Client: The target is a DUF3108 domain-containing protein from Brevundimonas. What is its site like?

Consultant: It is mostly strands, with hydrophobic patches among charged residues. Every structure and binding effect we discuss is computed, not measured.

Client: The target sequence is: MDTVLTAYLALTFGLIGATEARSDPDGSRLTAGETCYAVEVNGQVLGATRQVVREIEHEGRRAWRIEIHQRLPAMQFEVRDAFLVDRGDLGAIRYESDREASARAPAQSIRISYGEDYLSGSKTVGETVTPIEARLEGSVLEGNLWGLTFSGLDLREGVRHTLPFWHYDKGFGQFSVAVVGDRALETPSGLVDAWILEAGDGSGRTTTYLIAKDDHAELGYSAGPFVQRLGGDCSGFSRSHPELVR

The starting nanobody is: AVQLQASGGGFVQPGGSLRLSCAASGFLDNGDAMGWFRQAPGKEREFVSYIFWAIDIPYYADSVKGRFTISRDNSKNTVYLQMNSLRAEDTATYYCAKTSYDLRFGGGGEYEYWGQGTQVTVSS

Modelled complex:
């Protein structure tokens, strides 16, 4: 009689520990606006990233249109991305990427449309066009959209998330995200309390993200020597990304 | 697609030196980095070093700082890892990798291509 009660209590205590959360992102946590980040390597500012988030209607669906334009002149690097994702769960609808040619590599463009059970598109490198296609078992996340995807997560101390994605070069994968702490962060607009996230995909490297506790704004990241932080200079960003189909 | 060819491994006594090479065939983007990972038997693969293709900015794991030096030769599409003051714990298969640091999104760089491993054995 007492043995059964003891075993029951031991099992109950074993279930009180931290639990892994598994949920879709919530797109209502994103905020429309424009943000300019500085990009640093080993403390040296190399350029900036302009991020524009707008809510739109696309073919009867509420969606976020996200434009990310990065310019790193010292690296002769410039890329323009546009994402169209579902307003509710951030499920991918369309991805476009245009990377400028450099002295040693041709221009690259990527175009992907995500349907209900199939995705299709192409990757163009110079004159070479490679088709992109895969079957889907429902909505997936865009594997190139990290920080704003994490802004959609339920963030609290000790929580972990696993999020399936599709990526044009790697195919299906999963983001692995853990809230590992918090800190106060100095920003151009003052002191902000931030969650510290460790994020990766199982490749052996992780990226540290800072997400504001109050409004889930993406405050920055670090990945090895690379740091992206608030307070960039986007004054030279005059060209818009080519528009997604409206 | 980029193909990677790693070479230069061997046997060496503690305190000795080796130089690894990794040649790439194919396009290297200005946002790309090339580098080295290693794996000892029964352990997970771990980062060693990388260098950005567009500019000479190296990065090292703490365990190898001051002992290893990474460099590149643009004319040969090749990176080198000079390994000095070698220790028994440096014994591993060394893999060359290309990664695109996703500078746009802060994603941890995806290792897109892996060369064949080259064995480094440090034996006392």
């Amino acid at each position: 009689m007492d043995t059964v009660l003891t075993a029951y209590l031991a099992l109950t205590f074993g279930l009180i520990g931290a639990t892994e959360a598994r949920s879709d992102p919530d797109g209502s946590r994103l905020t429309a606006g424009e943000t300019c980040y500085a990009v640093e390597v080993n403390g040296q500012v190399l350029g900036a990233t302009r991020q524009v988030v707008r809510e739109i209607e696309h073919e009867g669906r509420r969606a976020w249109r996200i434009e990310i334009h990065q310019r790193l002149p010292a690296m002769q690097f410039e890329v323009r991305d546009a994402f169209l994702v579902d307003r509710g769960d951030l499920g991918a609808i369309r991805y476009e990427s245009d990377r400028e040619a450099s002295a040693r590599a041709p221009a690259q463009s990527i175009r992907i449309s995500y349907g209900e059970d199939y995705l299709s598109g192409s990757k163009t490198v110079g004159e070479t066009v490679t088709p992109i296609e895969a079957r889907l078992e429902g909505s997936v996340l865009e594997g190139n959209l990290w920080g704003l995807t994490f802004s959609g997560l339920d963030l609290r101390e000790g929580v972990r998330h696993t999020l399936p994605f599709w990526h044009y070069d790697k195919g299906f994968g999963q983001f692995s995200v853990a809230v590992v702490g918090d800190r106060a962060l100095e920003t151009p607009s003052g002191l902000v309390d931030a969650w510290i996230l460790e994020a990766g995909d199982g490749s052996g490297r992780t990226t540290t993200y800072l997400i504001a506790k109050d409004d889930h704004a993406e405050l920055g990241y670090s990945a090895g020597p690379f740091v992206q932080r608030l307070g960039g200079d986007c004054s030279g960003f005059s060209r818009s990304h080519p528009e997604l189909v409206r | 697609a980029v193909q990677l060819q790693a070479s230069g491994g061997g046997f060496v006594q503690p305190g000795g030196s080796l130089r690894l090479s990794c040649a790439a065939s194919g396009f290297l983007d200005n946002g790309d980095a090339m580098g080295w990972f290693r794996q000892a038997p029964g352990k997970e693969r771990e980062f060693v070093s990388y260098i950005f293709w567009a500019i000479d900015i190296p990065y090292y794991a703490d365990s190898v700082k001051g002992r290893f030096t990474i460099s590149r030769d643009n004319s040969k599409n090749t990176v080198y890892l000079q390994m000095n003051s070698l220790r028994a714990e440096d014994t591993a298969t060394y893999y060359c990798a290309k990664t695109s640091y996703d500078l746009r999104f802060g994603g941890g760089g995806e290792y897109e291509y892996w060369g064949q491993g080259t064995q480094v054995t440090v034996s006392s």

Numbering is sequential along each chain. Trial 1 makes N30P, G108S and E112V. In CDR1, N30 hydrogen-bonds to target M75's backbone. In CDR3, G108 grazes target W146 and R205, and E112 lies near target D169. Can these mutations be regarded as beneficial?

Consultant: No, they are predicted to be inconsequential. P30 meets target F77 and A105, S108 stays peripheral, and V112 removes a like-charge pairing. These changes may offset the lost hydrogen bond.

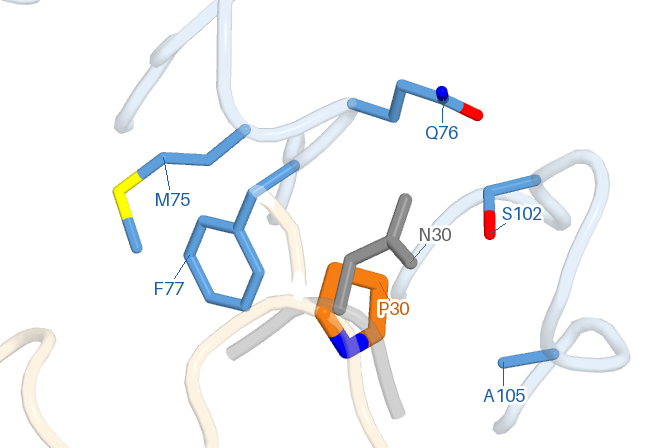
N30P near target M75, F77 and A105, with the old side chain gray, the new one orange and target residues blue. Each close-up shows one of several predicted models, with close polar atoms joined by dashes; the text follows the consensus of the predictions, so the two can differ.

Client: Trial 2 is G107I, where the CDR3 glycine skims target W146, T207 and Y209. Gain, loss, or wash?

Consultant: A predicted wash. Isoleucine rests against target W146 and R205, but that contact alone seems to add little.

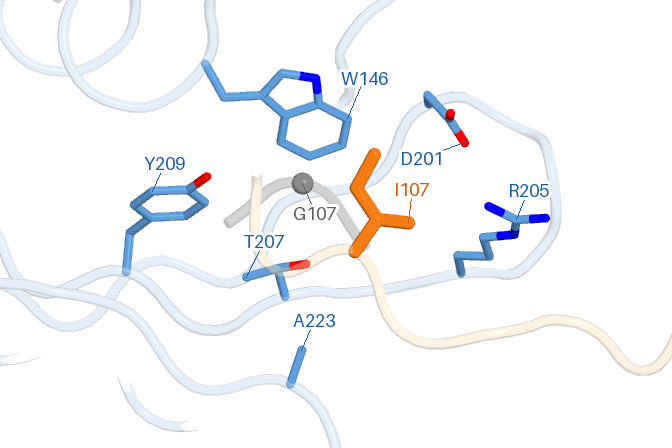
G107I near target W146, R205, T207 and Y209.

Client: Trial 3 combines F27I, T99I and L103I. F27 contacts target A105, P106 and V125; T99 hydrogen-bonds to target R205; L103 nestles among target L72, M75, F77 and F226. Is this likely to harm binding?

Consultant: No, it is predicted to be neutral. I27 and I99 lose steady contact, while I103 keeps leucine's hydrophobic neighbours, which apparently accept either shape.

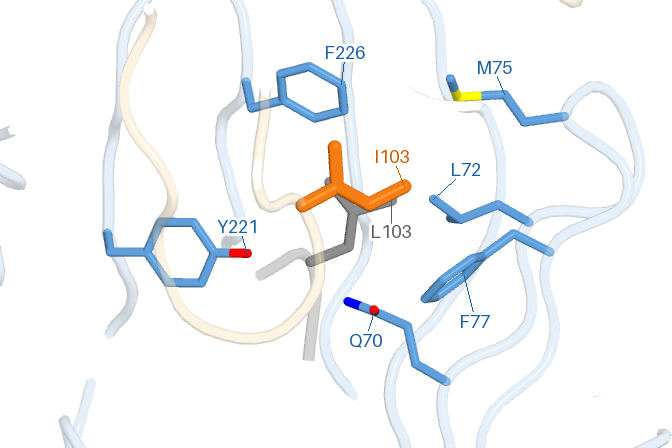
L103I among target L72, M75, F77 and F226.

Client: Trial 4 is Y50W, at a CDR2 tyrosine lying against target P225. Is it beneficial?

Consultant: No, it is inconsequential as modelled. Tryptophan covers the same proline, so the larger ring seems to offer nothing extra.

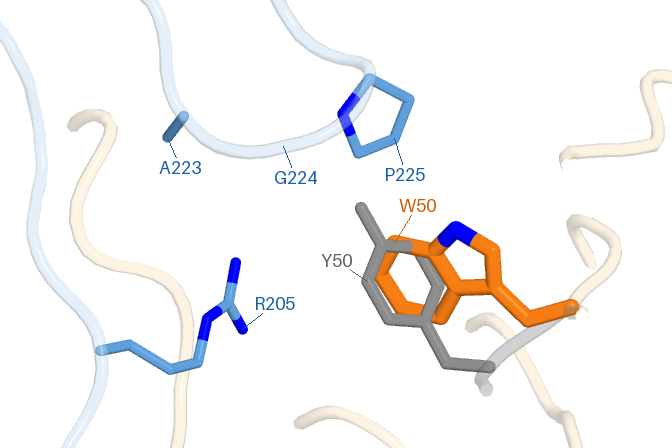
Y50W near target G224 and P225.

Client: Trial 5 makes L28S, I57V and Y101F. L28 brushes target R104 and A105, I57 contacts target V41 and N42, and Y101 leans on and hydrogen-bonds to target R205. Gain, loss, or wash?

Consultant: A computed wash. S28 and V57 keep the same neighbours. F101 moves to target F226, perhaps trading the hydrogen bond for aromatic contact.

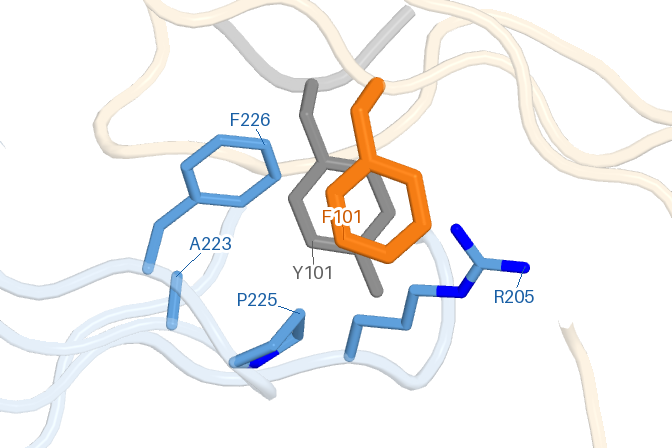
Y101F near target R205, P225 and F226.

Client: Trial 6 makes A54L, R104S and F105W. A54 touches target M75. Binder R104 forms a salt bridge with target D81 and contacts Q70, V79 and S97. F105 sits against target I68, D81, F83 and N144. Is harm likely?

Consultant: Yes, predicted binding is worse. No reliable pose emerges to show new contacts. Losing the salt bridge or crowding in larger side chains could be responsible.

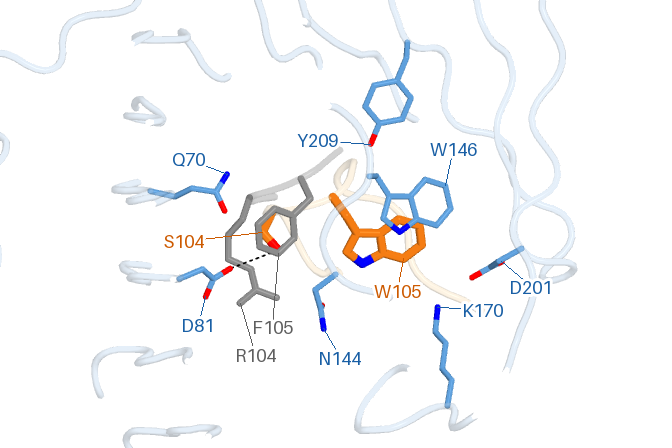
F105W and R104S near target Q70, D81, N144 and W146.

Client: Trial 7 takes Y101F alone, removing the hydroxyl from the tyrosine that bonds to target R205. Does it help?

Consultant: No, the predicted effect is negligible. The ring again finds target F226, suggesting that the hydrogen bond is replaceable.

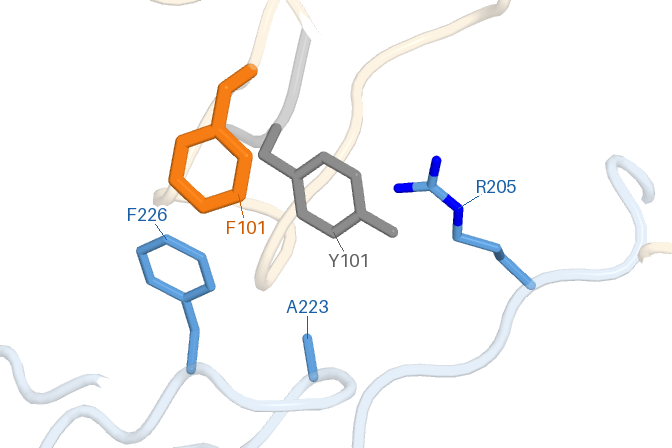
Y101F near target R205, A223 and F226.

Client: Trial 8 makes G31L, I55V and G107I, one in each CDR. G31 grazes target M75 and F77, I55 contacts target L46 and M75, and G107 skims target W146, T207 and Y209. Gain, loss, or wash?

Consultant: A large predicted gain, and this replaces the start as the reference. L31 lies against target M75 and F77, V55 keeps M75, and I107 meets target R205. The pose shifts, and binder Y59 leaves target G224 and P225. Leucine plausibly fills hydrophobic space that glycine leaves empty, though this trial doesn't isolate it.

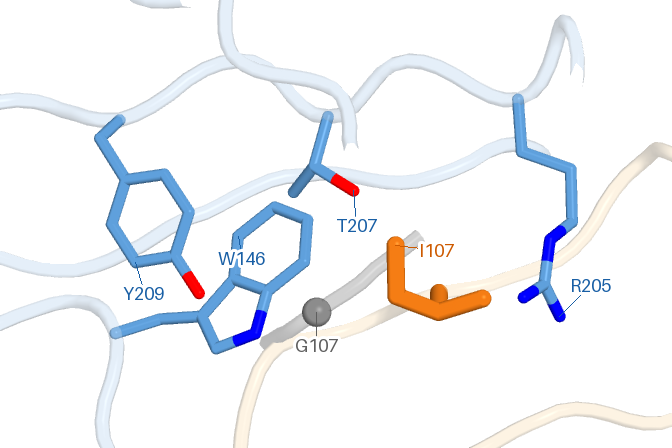
G107I beside target W146, R205, T207 and Y209.

Client: Trial 9 makes V55I, L103I and I107G. V55 touches target M75, L103 touches target Q70, L72 and F226, and I107 touches target R205. Is this likely to hurt?

Consultant: No, it is modelled as neutral. I55 adds target L46 and A74, I103 stays in the hydrophobic patch, and G107 makes only glancing contact. Since the advantage survives both reversions, L31 is probably its main source.

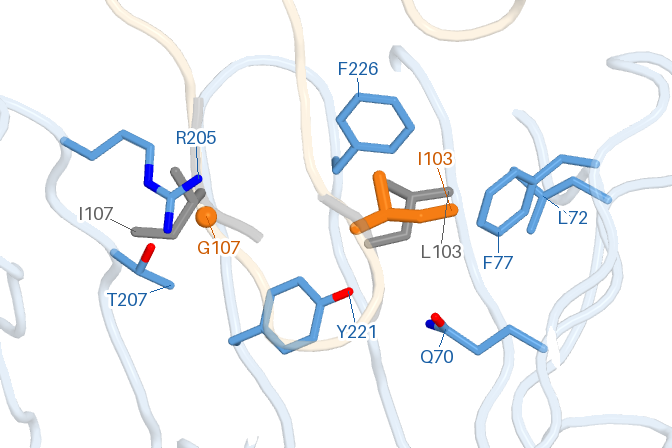
L103I and I107G near target Q70, L72, R205 and F226.

Client: Trial 10 makes W53D, V55Y and F105V. W53 brushes target R104, V55 contacts target M75, and F105 now rests on target W146. Can this be called beneficial?

Consultant: No, it is predicted to make little difference. D53 forms a salt bridge with target R104, Y55 covers target L46, A74 and M75, and V105 meets target N144 and W146. Binder N30 loses its hydrogen bonds, which may cancel any benefit.

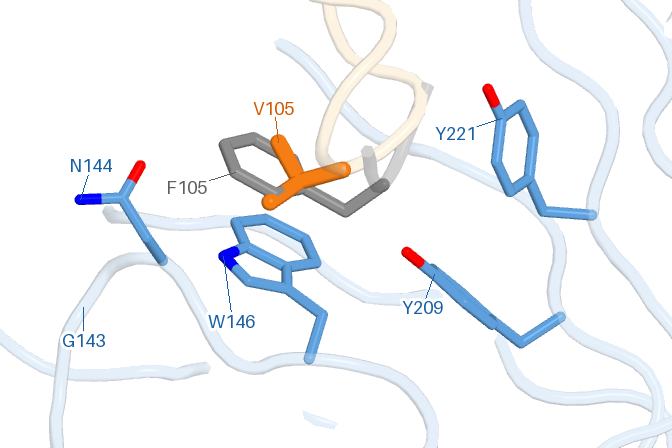
F105V near target N144, W146 and Y209.

Client: Trial 11 is F27Y, where the CDR1 ring lies on target R104 and A105. Quick sanity check: gain, loss, or wash?

Consultant: A wash, by prediction. Tyrosine keeps target A105, and its hydroxyl appears to find no partner.

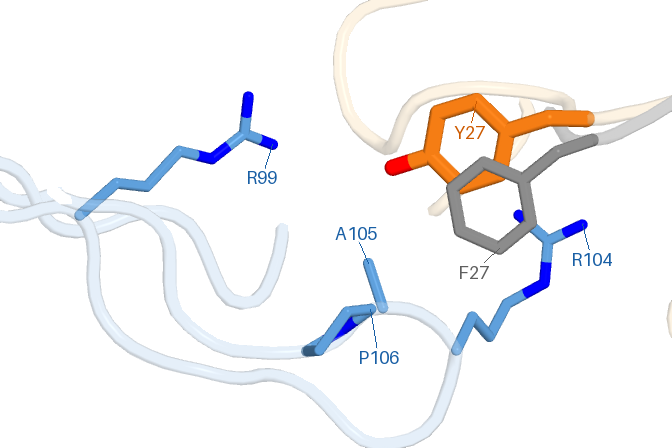
F27Y near target R104, A105 and P106.

Client: Trial 12 makes N30Q, Y101I and E110T. N30 hydrogen-bonds to target S102 and the M75 and Q76 backbones. Y101 contacts target P225 and F226, and E110 skims target S203 to R205. Is harm likely?

Consultant: Yes, binding is expected to weaken. Q30 loses the bond to target M75 and I101 loses target P225, although T110 bonds to target S203's backbone. Poorer fit or the lost negative charge could explain it, but the mutations aren't separated.

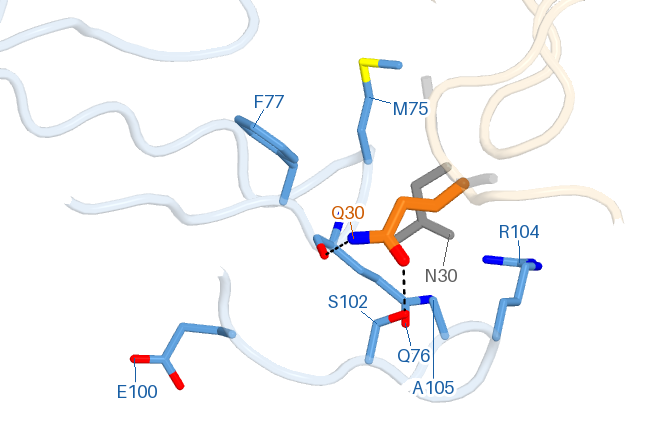
N30Q near target M75, Q76 and S102.

Client: Trial 13 makes I57E, P58D and I107V. In CDR2, I57 contacts target V41 and L46, and P58 grazes target N42. I107 leans on target R205. Is this beneficial?

Consultant: No, it is predicted to be strongly detrimental. E57 only brushes target Q44, D58 has no steady partner, and V107 shifts to target W146. Earlier trials tolerate valine at 57 and glycine at 107, so I suspect the acidic pair beside a hydrophobic patch.

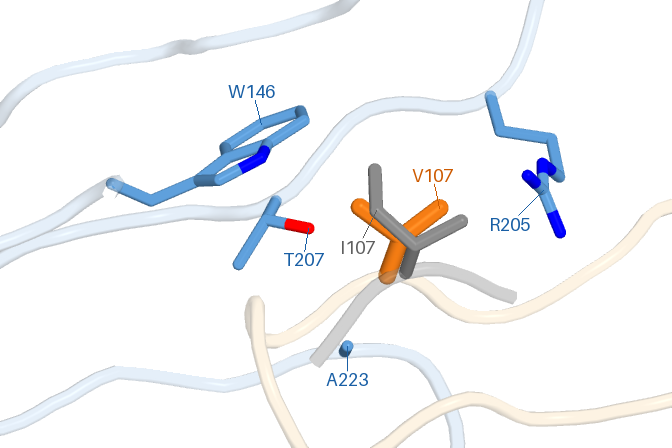
I107V near target W146, R205 and T207.

Client: Trial 14 is T99I, at a CDR3 position with no steady target contact in the reference. Gain, loss, or wash?

Consultant: A predicted gain, carried into the new reference. I99 also stays off the target, so its own contacts don't explain this. Binder I57 gains target N42, F105 gains target G143, and G109's backbone bonds to target R205, while some other hydrogen bonds go. The effect may be loop shaping that depends on context, since neutral trial 3 includes the same mutation.

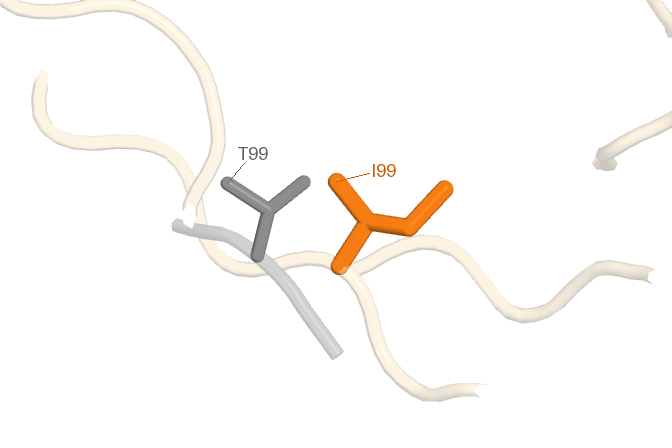
T99I, with no target residue close enough to draw.

Client: Trial 15 makes N30P, M34L and G106P. N30 bonds to target M75 and S102 and touches target R104. M34, in CDR1, has no steady contact, and G106's backbone bonds to target T207. Is this likely to be harmful?

Consultant: No, it is predicted to be beneficial and becomes the reference. P30 lies against target Q76 and F77, and L34 stays off the target. P106 keeps the backbone bond and adds target W146 and Y221. The prolines may stiffen their loops while meeting aromatic rings, but no single mutation can take the credit, and N30P also appears in neutral trial 1.

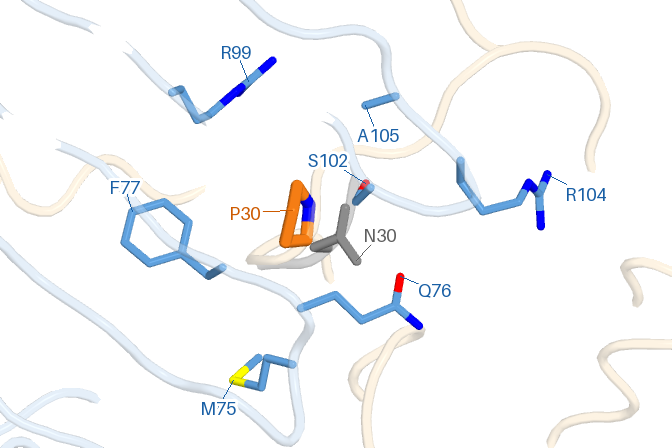
N30P near target M75, Q76, F77 and S102.

Client: Which design is best overall?

Consultant: That one, predicted to bind far better than the start, with a confidently modelled interface. It carries N30P, G31L, M34L, I55V, T99I, G106P and G107I: AVQLQASGGGFVQPGGSLRLSCAASGFLDPLDALGWFRQAPGKEREFVSYIFWAVDIPYYADSVKGRFTISRDNSKNTVYLQMNSLRAEDTATYYCAKISYDLRFPIGGEYEYWGQGTQVTVSS

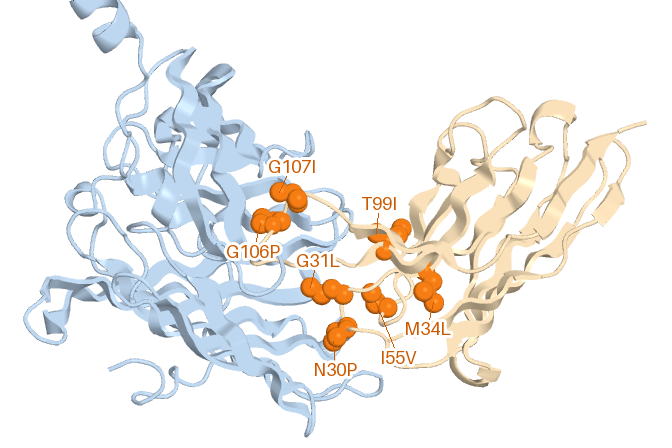
The final complex, with the target pale blue, the binder pale orange and side chains that differ from the start as orange spheres.

Client: What does this target want from a binder?

Consultant: The predictions favor hydrophobic cover over target M75, F77 and F226, particularly leucine at binder position 31, supported by F52 and an aliphatic residue at 103. They also favor an aliphatic residue at 57 against target V41, isoleucine at 99 in the shifted pose, and prolines at 30 and 106 together with L34.

In the best model, binder F105, P106 and I107 gather around target W146. Charges pair up too: binder R104 with target D81, binder D29 with target R99, and binder E110 with target K170 and R205.

Extra bulk at binder 27 or 50 offers no predicted benefit. The combinations to avoid are acids at 57 and 58 with I107V, loss of binder R104 alongside larger residues at 54 and 105, and N30Q with Y101I and E110T.